# Side-chain replacements in a minibinder for a Fido domain protein

The target is a Fido domain-containing protein from Oscillatoriales.

Target sequence: MAIFTTFLLTFNTFVDRLIALHHQHKQRNILPEIEAAWLHHRFTQIHPFQDGNGRLARCLASLIFIQAGWFPLAVTRDDRAVYIHASEQADRGDLSWLVKLFAKKALPTLLLYRL

Starting binder: SEEDERFRKDLIFLAFLVLLLEQRRARRGGEGDEEEEEEEADEILHEARMRILEQRRSGENDVEALFDEYAGDDPDDKALAAMFLAAIQ

Predicted starting complex, target first:
Amino acid sequence: MAIFTTFLLTFNTFVDRLIALHHQHKQRNILPEIEAAWLHHRFTQIHPFQDGNGRLARCLASLIFIQAGWFPLAVTRDDRAVYIHASEQADRGDLSWLVKLFAKKALPTLLLYRL
Amino acid sequence: SEEDERFRKDLIFLAFLVLLLEQRRARRGGEGDEEEEEEEADEILHEARMRILEQRRSGENDVEALFDEYAGDDPDDKALAAMFLAAIQ
């Protein structure tokens, strides 16, 4: 009982903070691929779970695409080497590689809506 | 807002699903091909995100049913689902 109550309070607070950040990004008209990359990176820095942080970070980024009305972001096997490099560059303070990858994954959606 | 509540529910469900898959992997002892297991998990998570998209496009909003479907009948998996469902309220 107490363990579940503590988990629920901590997890809900974490989710509320993510929603607040998303609102700030929407207010600033941050492009979805930029926000997705930024939140992905922040999530991996926070590292809230013992395992699965990378997968959940990708899920969070994908939800940002869905919130924009786009097809979900998918980082595939073919993307793995670029994704690992981009993540390492983000850890060194250069988010641009991750933004470029996510922008590339957005192209099919943008081409559909621009037609 | 309604969009915020949907974002919240979808994120909580995906967090549940990531941890569910990690917990199931741990029960197997982690002895399989790690690359194949990661690819399988990524496929399941991608399918789940497509189902979330389909719910939004169809006007349905029943993330709680997704919890029940993915948890299945295993008592430990059901307990994990109940914990995350309580986070939704």
């Amino acid at each position: 009982m107490a363990i579940f109550t503590t988990f629920l309070l901590t997890f809900n607070t974490f989710v509320d903070r993510l929603i607040a950040l998303h609102h700030q990004h929407k207010q600033r008209n941050i492009l979805p691929e930029i926000e997705a990359a930024w939140l992905h990176h922040r999530f991996t820095q926070i590292h809230p779970f013992q395992d699965g942080n990378g997968r959940l970070a990708r899920c969070l980024a994908s939800l940002i695409f869905i919130q924009a009305g786009w097809f979900p972001l998918a980082v595939t096997r073919d993307d793995r080497a670029v994704y690992i490099h981009a993540s390492e560059q983000a850890d060194r303070g250069d988010l641009s590689w991750l933004v470029k990858l996510f922008a590339k994954k957005a192209l099919p959606t943008l081409l559909l809506y621009r037609l | 807002s309604e969009e915020d509540e949907r974002f919240r529910k979808d994120l909580i469900f995906l967090a549940f699903l990531v941890l569910l898959l990690e917990q199931r992997r741990a029960r197997r002892g982690g002895e399989g091909d790690e690359e194949e297991e990661e690819e399988e998990a990524d496929e399941i998570l991608h399918e789940a995100r497509m189902r979330i998209l389909e719910q939004r496009r169809s006007g349905e909003n029943d993330v709680e049913a997704l919890f029940d479907e993915y948890a299945g009948d295993d008592p430990d998996d059901k307990a994990l689902a109940a914990m995350f469902l309580a986070a939704i309220q």

Every structure and binding outcome described here comes from computation, with no experimental measurement.

## The binder's second and fourth helices

Step 1 makes R49E + L53R + A87L in the binder. R49 contacts target C59, S62 and P72, L53 rests on target F71 and P72, and A87 only grazes target L8 and N12. The set is predicted to improve binding and becomes the best design so far. E49 keeps a hydrogen bond to target S62, R53 forms others with target Y113 and the W70 backbone, and L87 packs against target L8, F11 and N12. Leucine plausibly fills space that alanine leaves empty, though its contribution is not isolated.

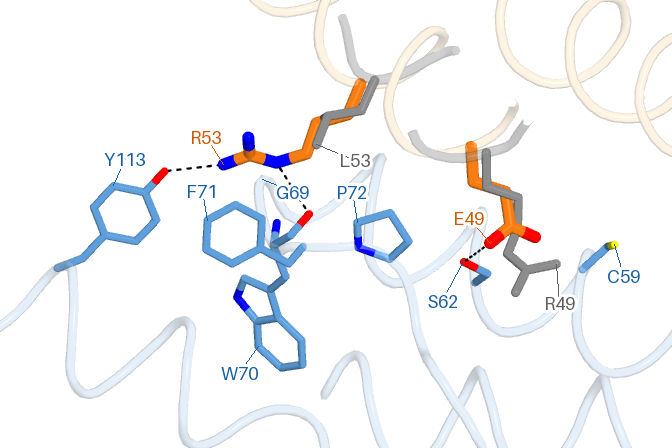
R49E + L53R near target S62, W70, P72 and Y113, with old side chains gray, new ones orange and target residues blue. Throughout, dashed lines are the polar contacts of just the one model drawn; the text follows the consensus of the predictions, so the two can differ.

Step 2 tries D10N + E49Q + R57L, where the old residues touch target L63, target S62 and P72, and (marginally) target Y113, respectively. Predicted binding is essentially unchanged, so the step 1 design stays. Both amides preserve their predecessors' contacts, suggesting that neither site needs a negative charge. L57 has no steady partner.

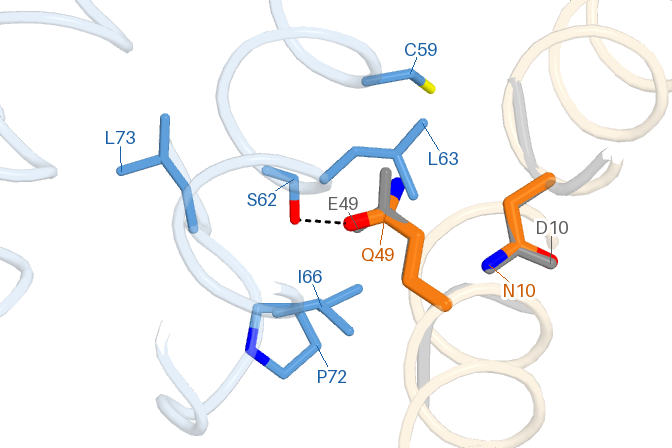
E49Q + D10N near target S62, L63 and P72.

Step 3 introduces D4E + H46Y + R53Y. D4 touches target I19 and H23, H46 touches target P72, and R53 spans target I66, W70, F71 and Y113. The set is predicted to be tolerated, without a gain, and is not kept. E4 retains its contacts and Y46 adds target A74. Y53 trades arginine's hydrogen bonds for packing on target P72, so those bonds appear dispensable.

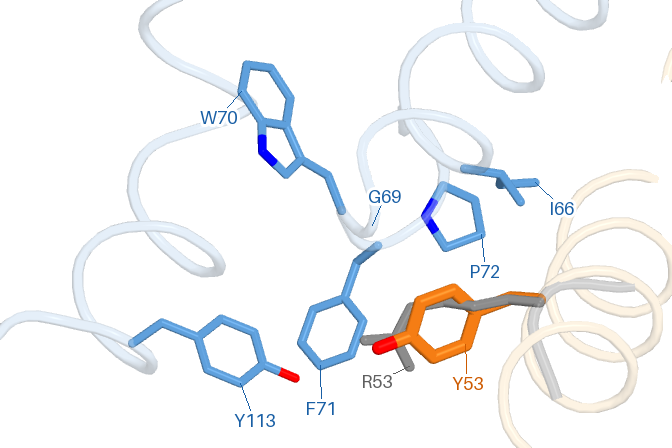
R53Y beside target I66, W70, F71 and P72.

## Around target R55, C59 and L63

Step 4 combines D10I + L45E + L87W. D10 lies against target L63, L45 against target R55 and C59, and L87 against target L8, F11 and N12. The variant is a far poorer predicted binder and is discarded. No reliable bound arrangement emerges, so contacts cannot explain the loss. Burying a charge at 45 or crowding the site at 87 are both possible causes.

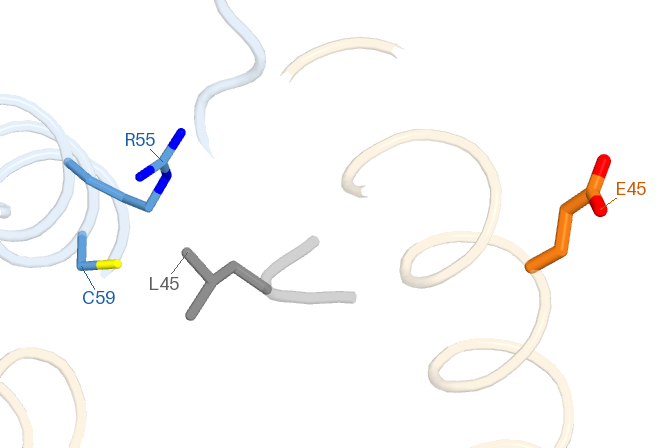
L45E near target R55 and C59, with the variant superimposed on the earlier design's pose.

Step 5 makes D10N + L14A + E49I, at residues touching target L63, target C59, and target S62 and P72, respectively. Expected affinity holds level, and the step 1 design remains. N10 and A14 keep their partners. I49 gives up the hydrogen bond but packs on target C59, S62, I66 and P72, so nonpolar contact may substitute for it.

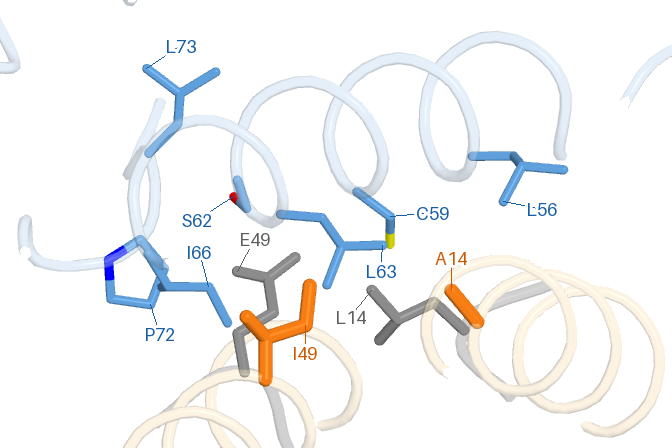
E49I + L14A near target C59, S62, I66 and P72.

In step 6, F7Y + E39K + I52V alters a binder ring lying on target I19, H22, L63, I64 and Q67, a salt bridge to target R77, and a glancing contact with target I66. The set is predicted to be neutral and is dropped. Y7 covers much the same patch, V52 remains peripheral, and K39 faces the like-charged target R77, suggesting that this bridge matters little.

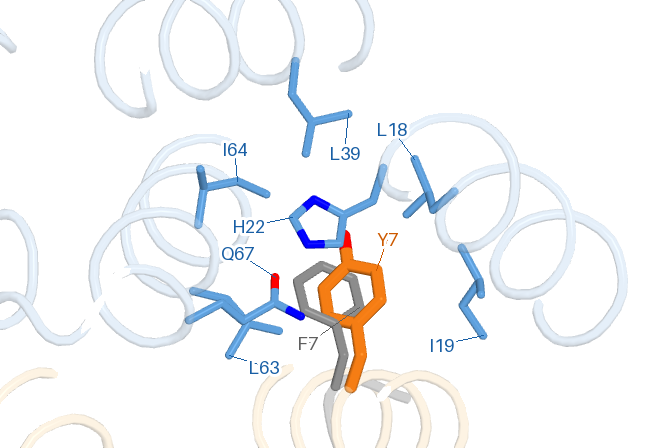
F7Y among target L18, I19, L63 and Q67.

Step 7 tests A15M + E39W + D42T. A15 sits against target F11 and L56, while E39 and D42 pair with target R77 and R55. Predicted binding stays about the same, and nothing is carried forward. M15 keeps alanine's partners, W39 lies on target T76, R77 and R80, and T42 makes little contact. New packing, or a new bridge from binder E38 to target R58, may offset the lost pairs.

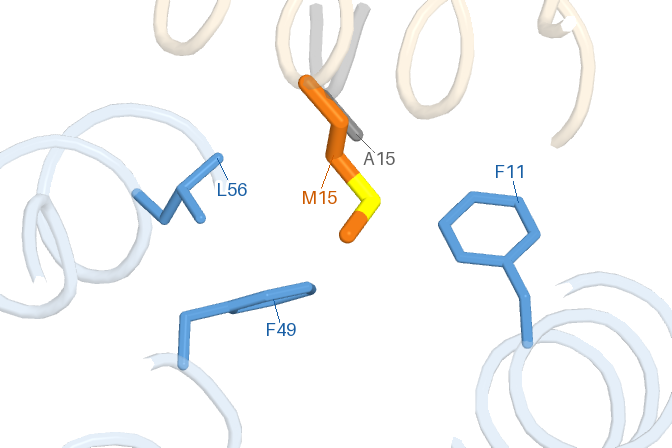
A15M beside target F11, F49 and L56.

## The target's W70–P72 loop and nearby surfaces

Step 8 makes H46Y + R53F + D77E. H46 touches target P72, R53 binds along the target's W70 loop, and binder D77 has no steady partner. The variant is a comparable predicted binder and is not adopted. Y46 again reaches target A74, and E77 stays unengaged. F53 packs on target I66, W70, F71 and P72, apparently serving as well as arginine without side-chain hydrogen bonds.

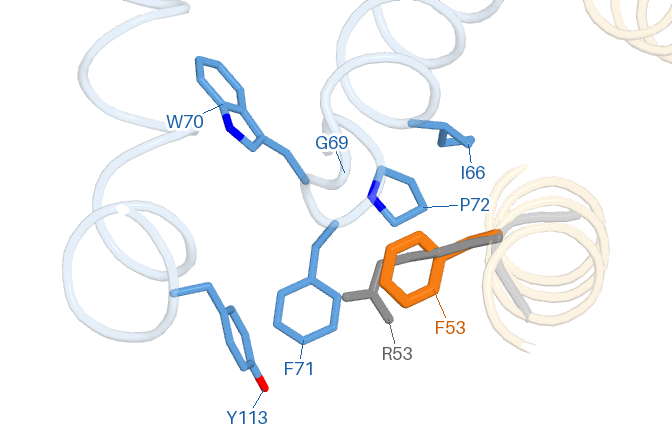
R53F beside target I66, W70, F71 and P72.

Step 9 introduces D10N + E22A + E39D. D10 touches target L63, E39 pairs with target R77, and E22 pairs with target R55 while lying near the acidic target D51. Expected affinity hardly moves, leaving the step 1 design in place. N10 and D39 preserve their contacts, whereas A22 has none. Losing an attraction and a repulsion together may roughly balance.

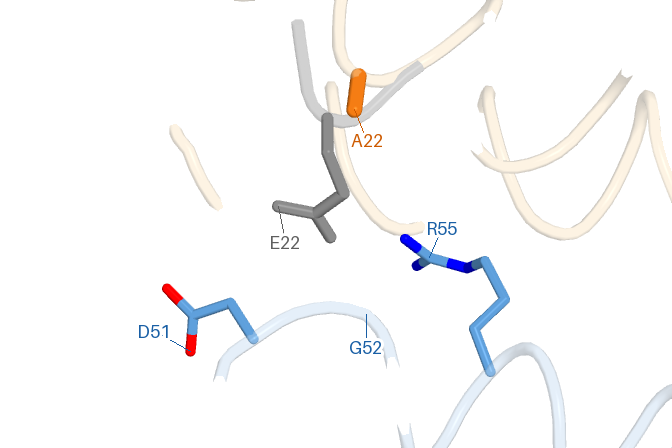
E22A near target D51, G52 and R55.

Step 10 tries F7I + I12V + D42E. Binder F7 covers the patch around target I19 and L63, I12 brushes target F11, and D42 pairs with target R55. The set is predicted to be tolerated but offers no advantage and is set aside. I7 touches only target Q67, V12 stays marginal, and E42 bridges both target R55 and R58. The extra bridge might compensate for the lost packing.

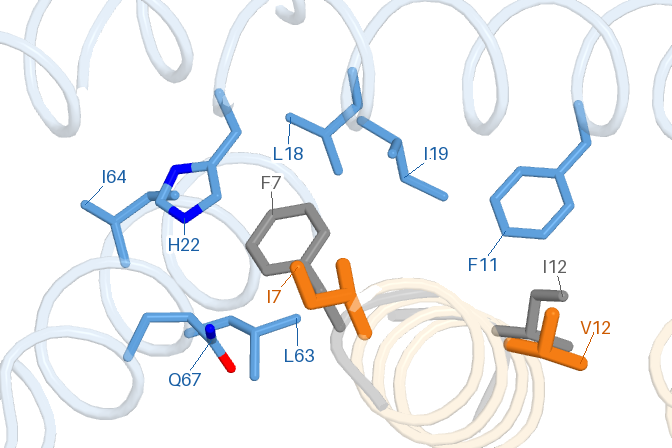
F7I + I12V near target F11, I19, L63 and Q67.

Step 11 makes E49Q + L87M + I88V. E49 contacts target S62 and P72, L87 contacts target L8, F11 and N12, and I88 lacks a steady partner. No real change in binding is predicted, so the set is not retained. All three keep the same contact pattern, and flexible, nonpolar methionine seems a fair substitute for leucine.

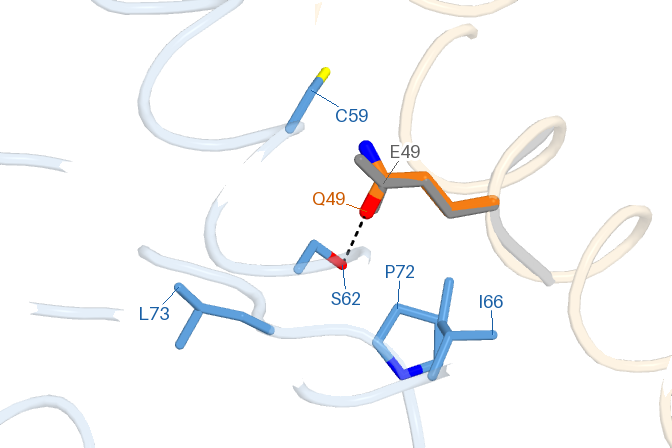
E49Q beside target S62 and P72.

Step 12 combines E35R + R53I + R57E, at residues that pair with target R77, line the target's W70 loop and graze target Y113, respectively. Predicted binding matches the best design so far, which stays. R35 faces target R77 with like charge, I53 touches only target I66 and P72, and E57 is unengaged. The old contacts probably contribute little.

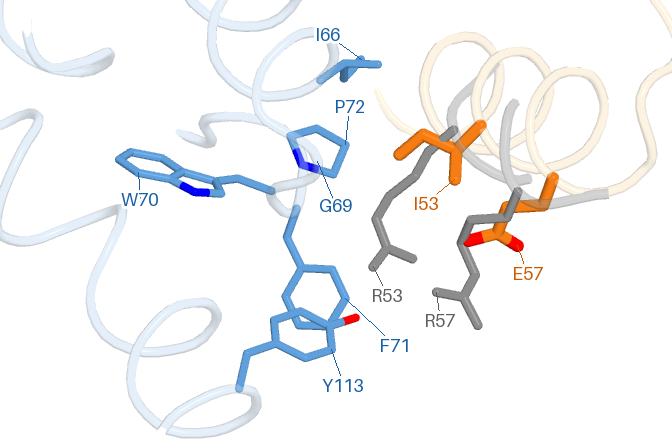
R53I + R57E near target I66, P72 and Y113.

In step 13, E35R + E38D + R53E changes the binder's partners for target R77, R55 and the W70 loop. The set is again predicted to be neutral and is dropped. R35 meets like charge, D38 keeps the bridge to target R55, and E53 packs on target I66 and P72. Tolerance of charge reversal suggests that position 53 has little chemical preference.

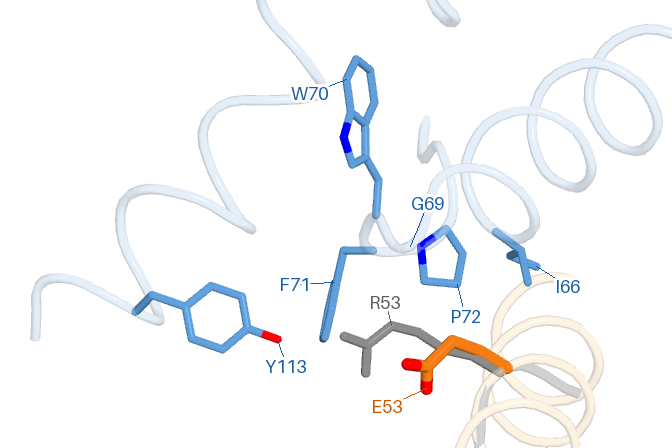
R53E near target I66, W70 and P72.

## The target's first helix and F49–G52 loop

Step 14 makes L19Q + M83Q + I88L. In the best design so far, L19 and I88 have no steady target contact, and M83 rests on target F4. The set is expected to enhance affinity and becomes the new reference. Q19 packs on target F4 and F49 and hydrogen-bonds to the target D51 backbone. Q83 stays on target F4, L88 remains unengaged, and binder F84 gains target F49. Glutamine at 19 is a plausible contributor, pairing a nonpolar stem with a polar tip, but is not tested alone.

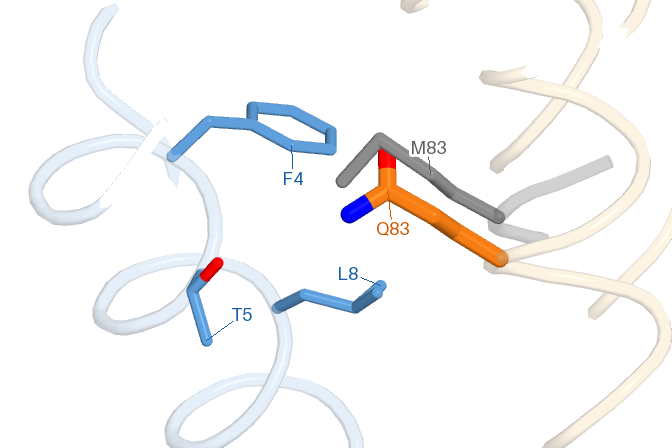
M83Q beside target F4, T5 and L8.

Step 15 introduces E3F + D4T + L14Q. E3 hydrogen-bonds to target Q67, D4 engages target I19, H23 and K26, and L14 packs on target C59 and L63. The set is predicted to impair binding and is rejected. F3 lies on target H22, K26 and Q67, while T4 keeps only target I19. Q14 hydrogen-bonds to the target C59 backbone but loses L63. Lost polar anchors may be responsible, or, since alanine is tolerated at 14, an amide in a nonpolar site.

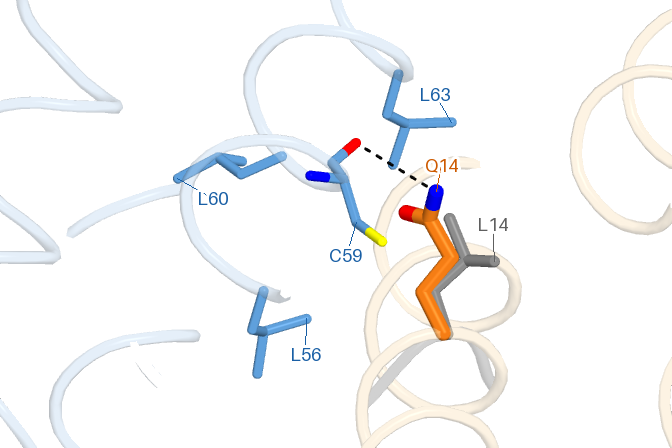
L14Q among target L56, C59, L60 and L63.

Step 16 tries E3K + L45R + L87M, at residues touching target Q67, target R55 and C59, and target L8, F11 and N12, respectively. It is predicted to be damaging, and the step 14 design stays. K3 makes little contact, M87 loses target L8, and R45 sits near target R55 and R58. Because L87M is tolerated in step 11, repulsion at 45 is a likelier cause, though E3K may contribute.

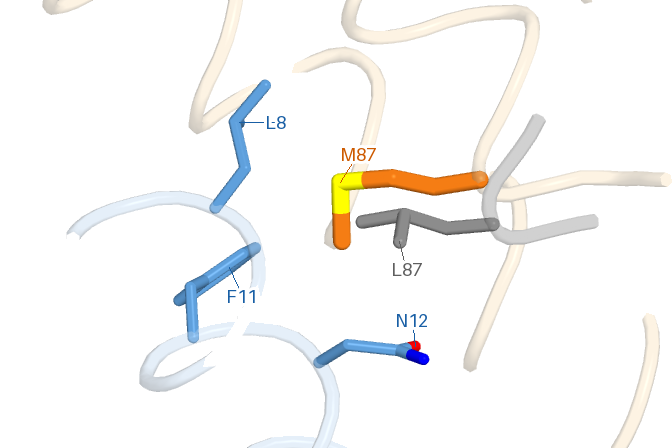
L87M beside target L8, F11 and N12.

Step 17 makes A15N + E22K + Q83W. A15 touches target F11 and L56, E22 lies by target D51, G52 and R55, and Q83 touches target F4. The set is expected to reduce affinity and is not kept. K22 forms a salt bridge with target D51 in place of R55, W83 shifts to target L8, and N15 keeps its nonpolar neighbors. Since methionine is tolerated at 15, asparagine's polarity is more suspect than its size, but the other replacements may share the cost.

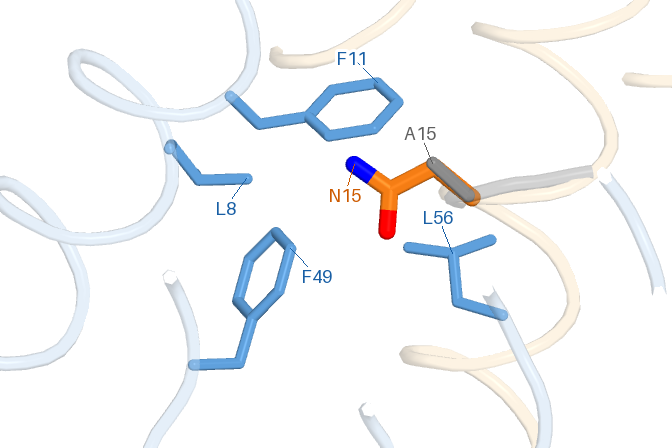
A15N among target L8, F11, F49 and L56.

Step 18 combines A15R + F84W + L87Y. All three old residues touch target F11, with A15 also on target L56, F84 on target F4, L8 and F49, and L87 on target L8 and N12. The variant is a poorer predicted binder and is discarded. R15 lies among target F11, F49 and L56, W84 touches only target F7 and F11, and Y87 hydrogen-bonds to target N12 and the L8 backbone. Charge and bulk in this nonpolar cluster probably outweigh the new bonds.

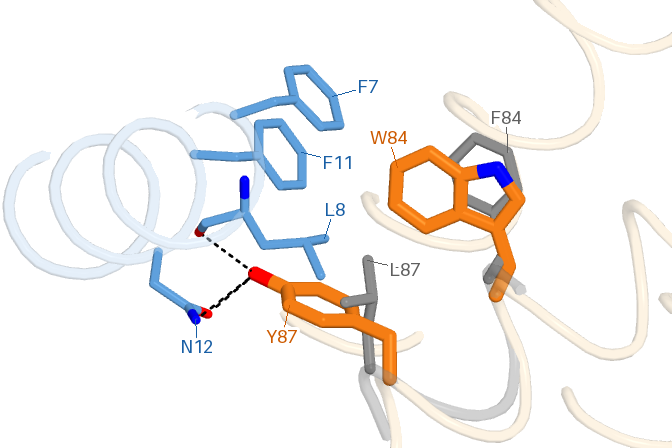
L87Y + F84W near target F7, L8, F11 and N12, with the old binder superimposed on the new pose.

## The whole interface

The best design overall comes from step 14 and carries L19Q + R49E + L53R + M83Q + A87L + I88L. It is a far better predicted binder than the starting design, with a confidently modeled interface.

Final binder: SEEDERFRKDLIFLAFLVQLLEQRRARRGGEGDEEEEEEEADEILHEAEMRIREQRRSGENDVEALFDEYAGDDPDDKALAAQFLALLQ

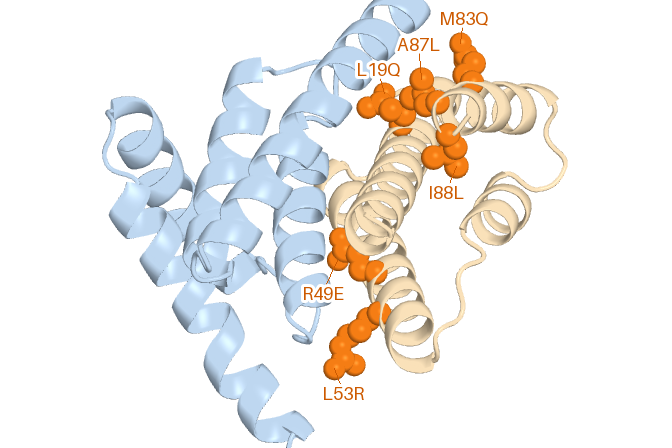
The final complex, with the target pale blue, the binder pale orange and side chains that differ from the start as orange spheres.

The predictions favor a nonpolar core, with binder F7, L11, L14, A15 and V18 along the surface around target I19, L56, L60 and L63. Binder F84 and L87 cover target L8 and F11, and L45 rests on target R55 and C59. At the margins, they favor glutamine at 19 for the target D51 backbone, acids at 3 and 4 near target Q67, H23 and K26, and acids such as E38 near target R55. Binder positions 35, 39, 49, 53 and 57 accept varied chemistry.

Because replacements come in groups, the cautions are inferences. The predictions disfavor charge at binder position 45, polar side chains at 14 and 15, and larger aromatic rings at 83, 84 and 87.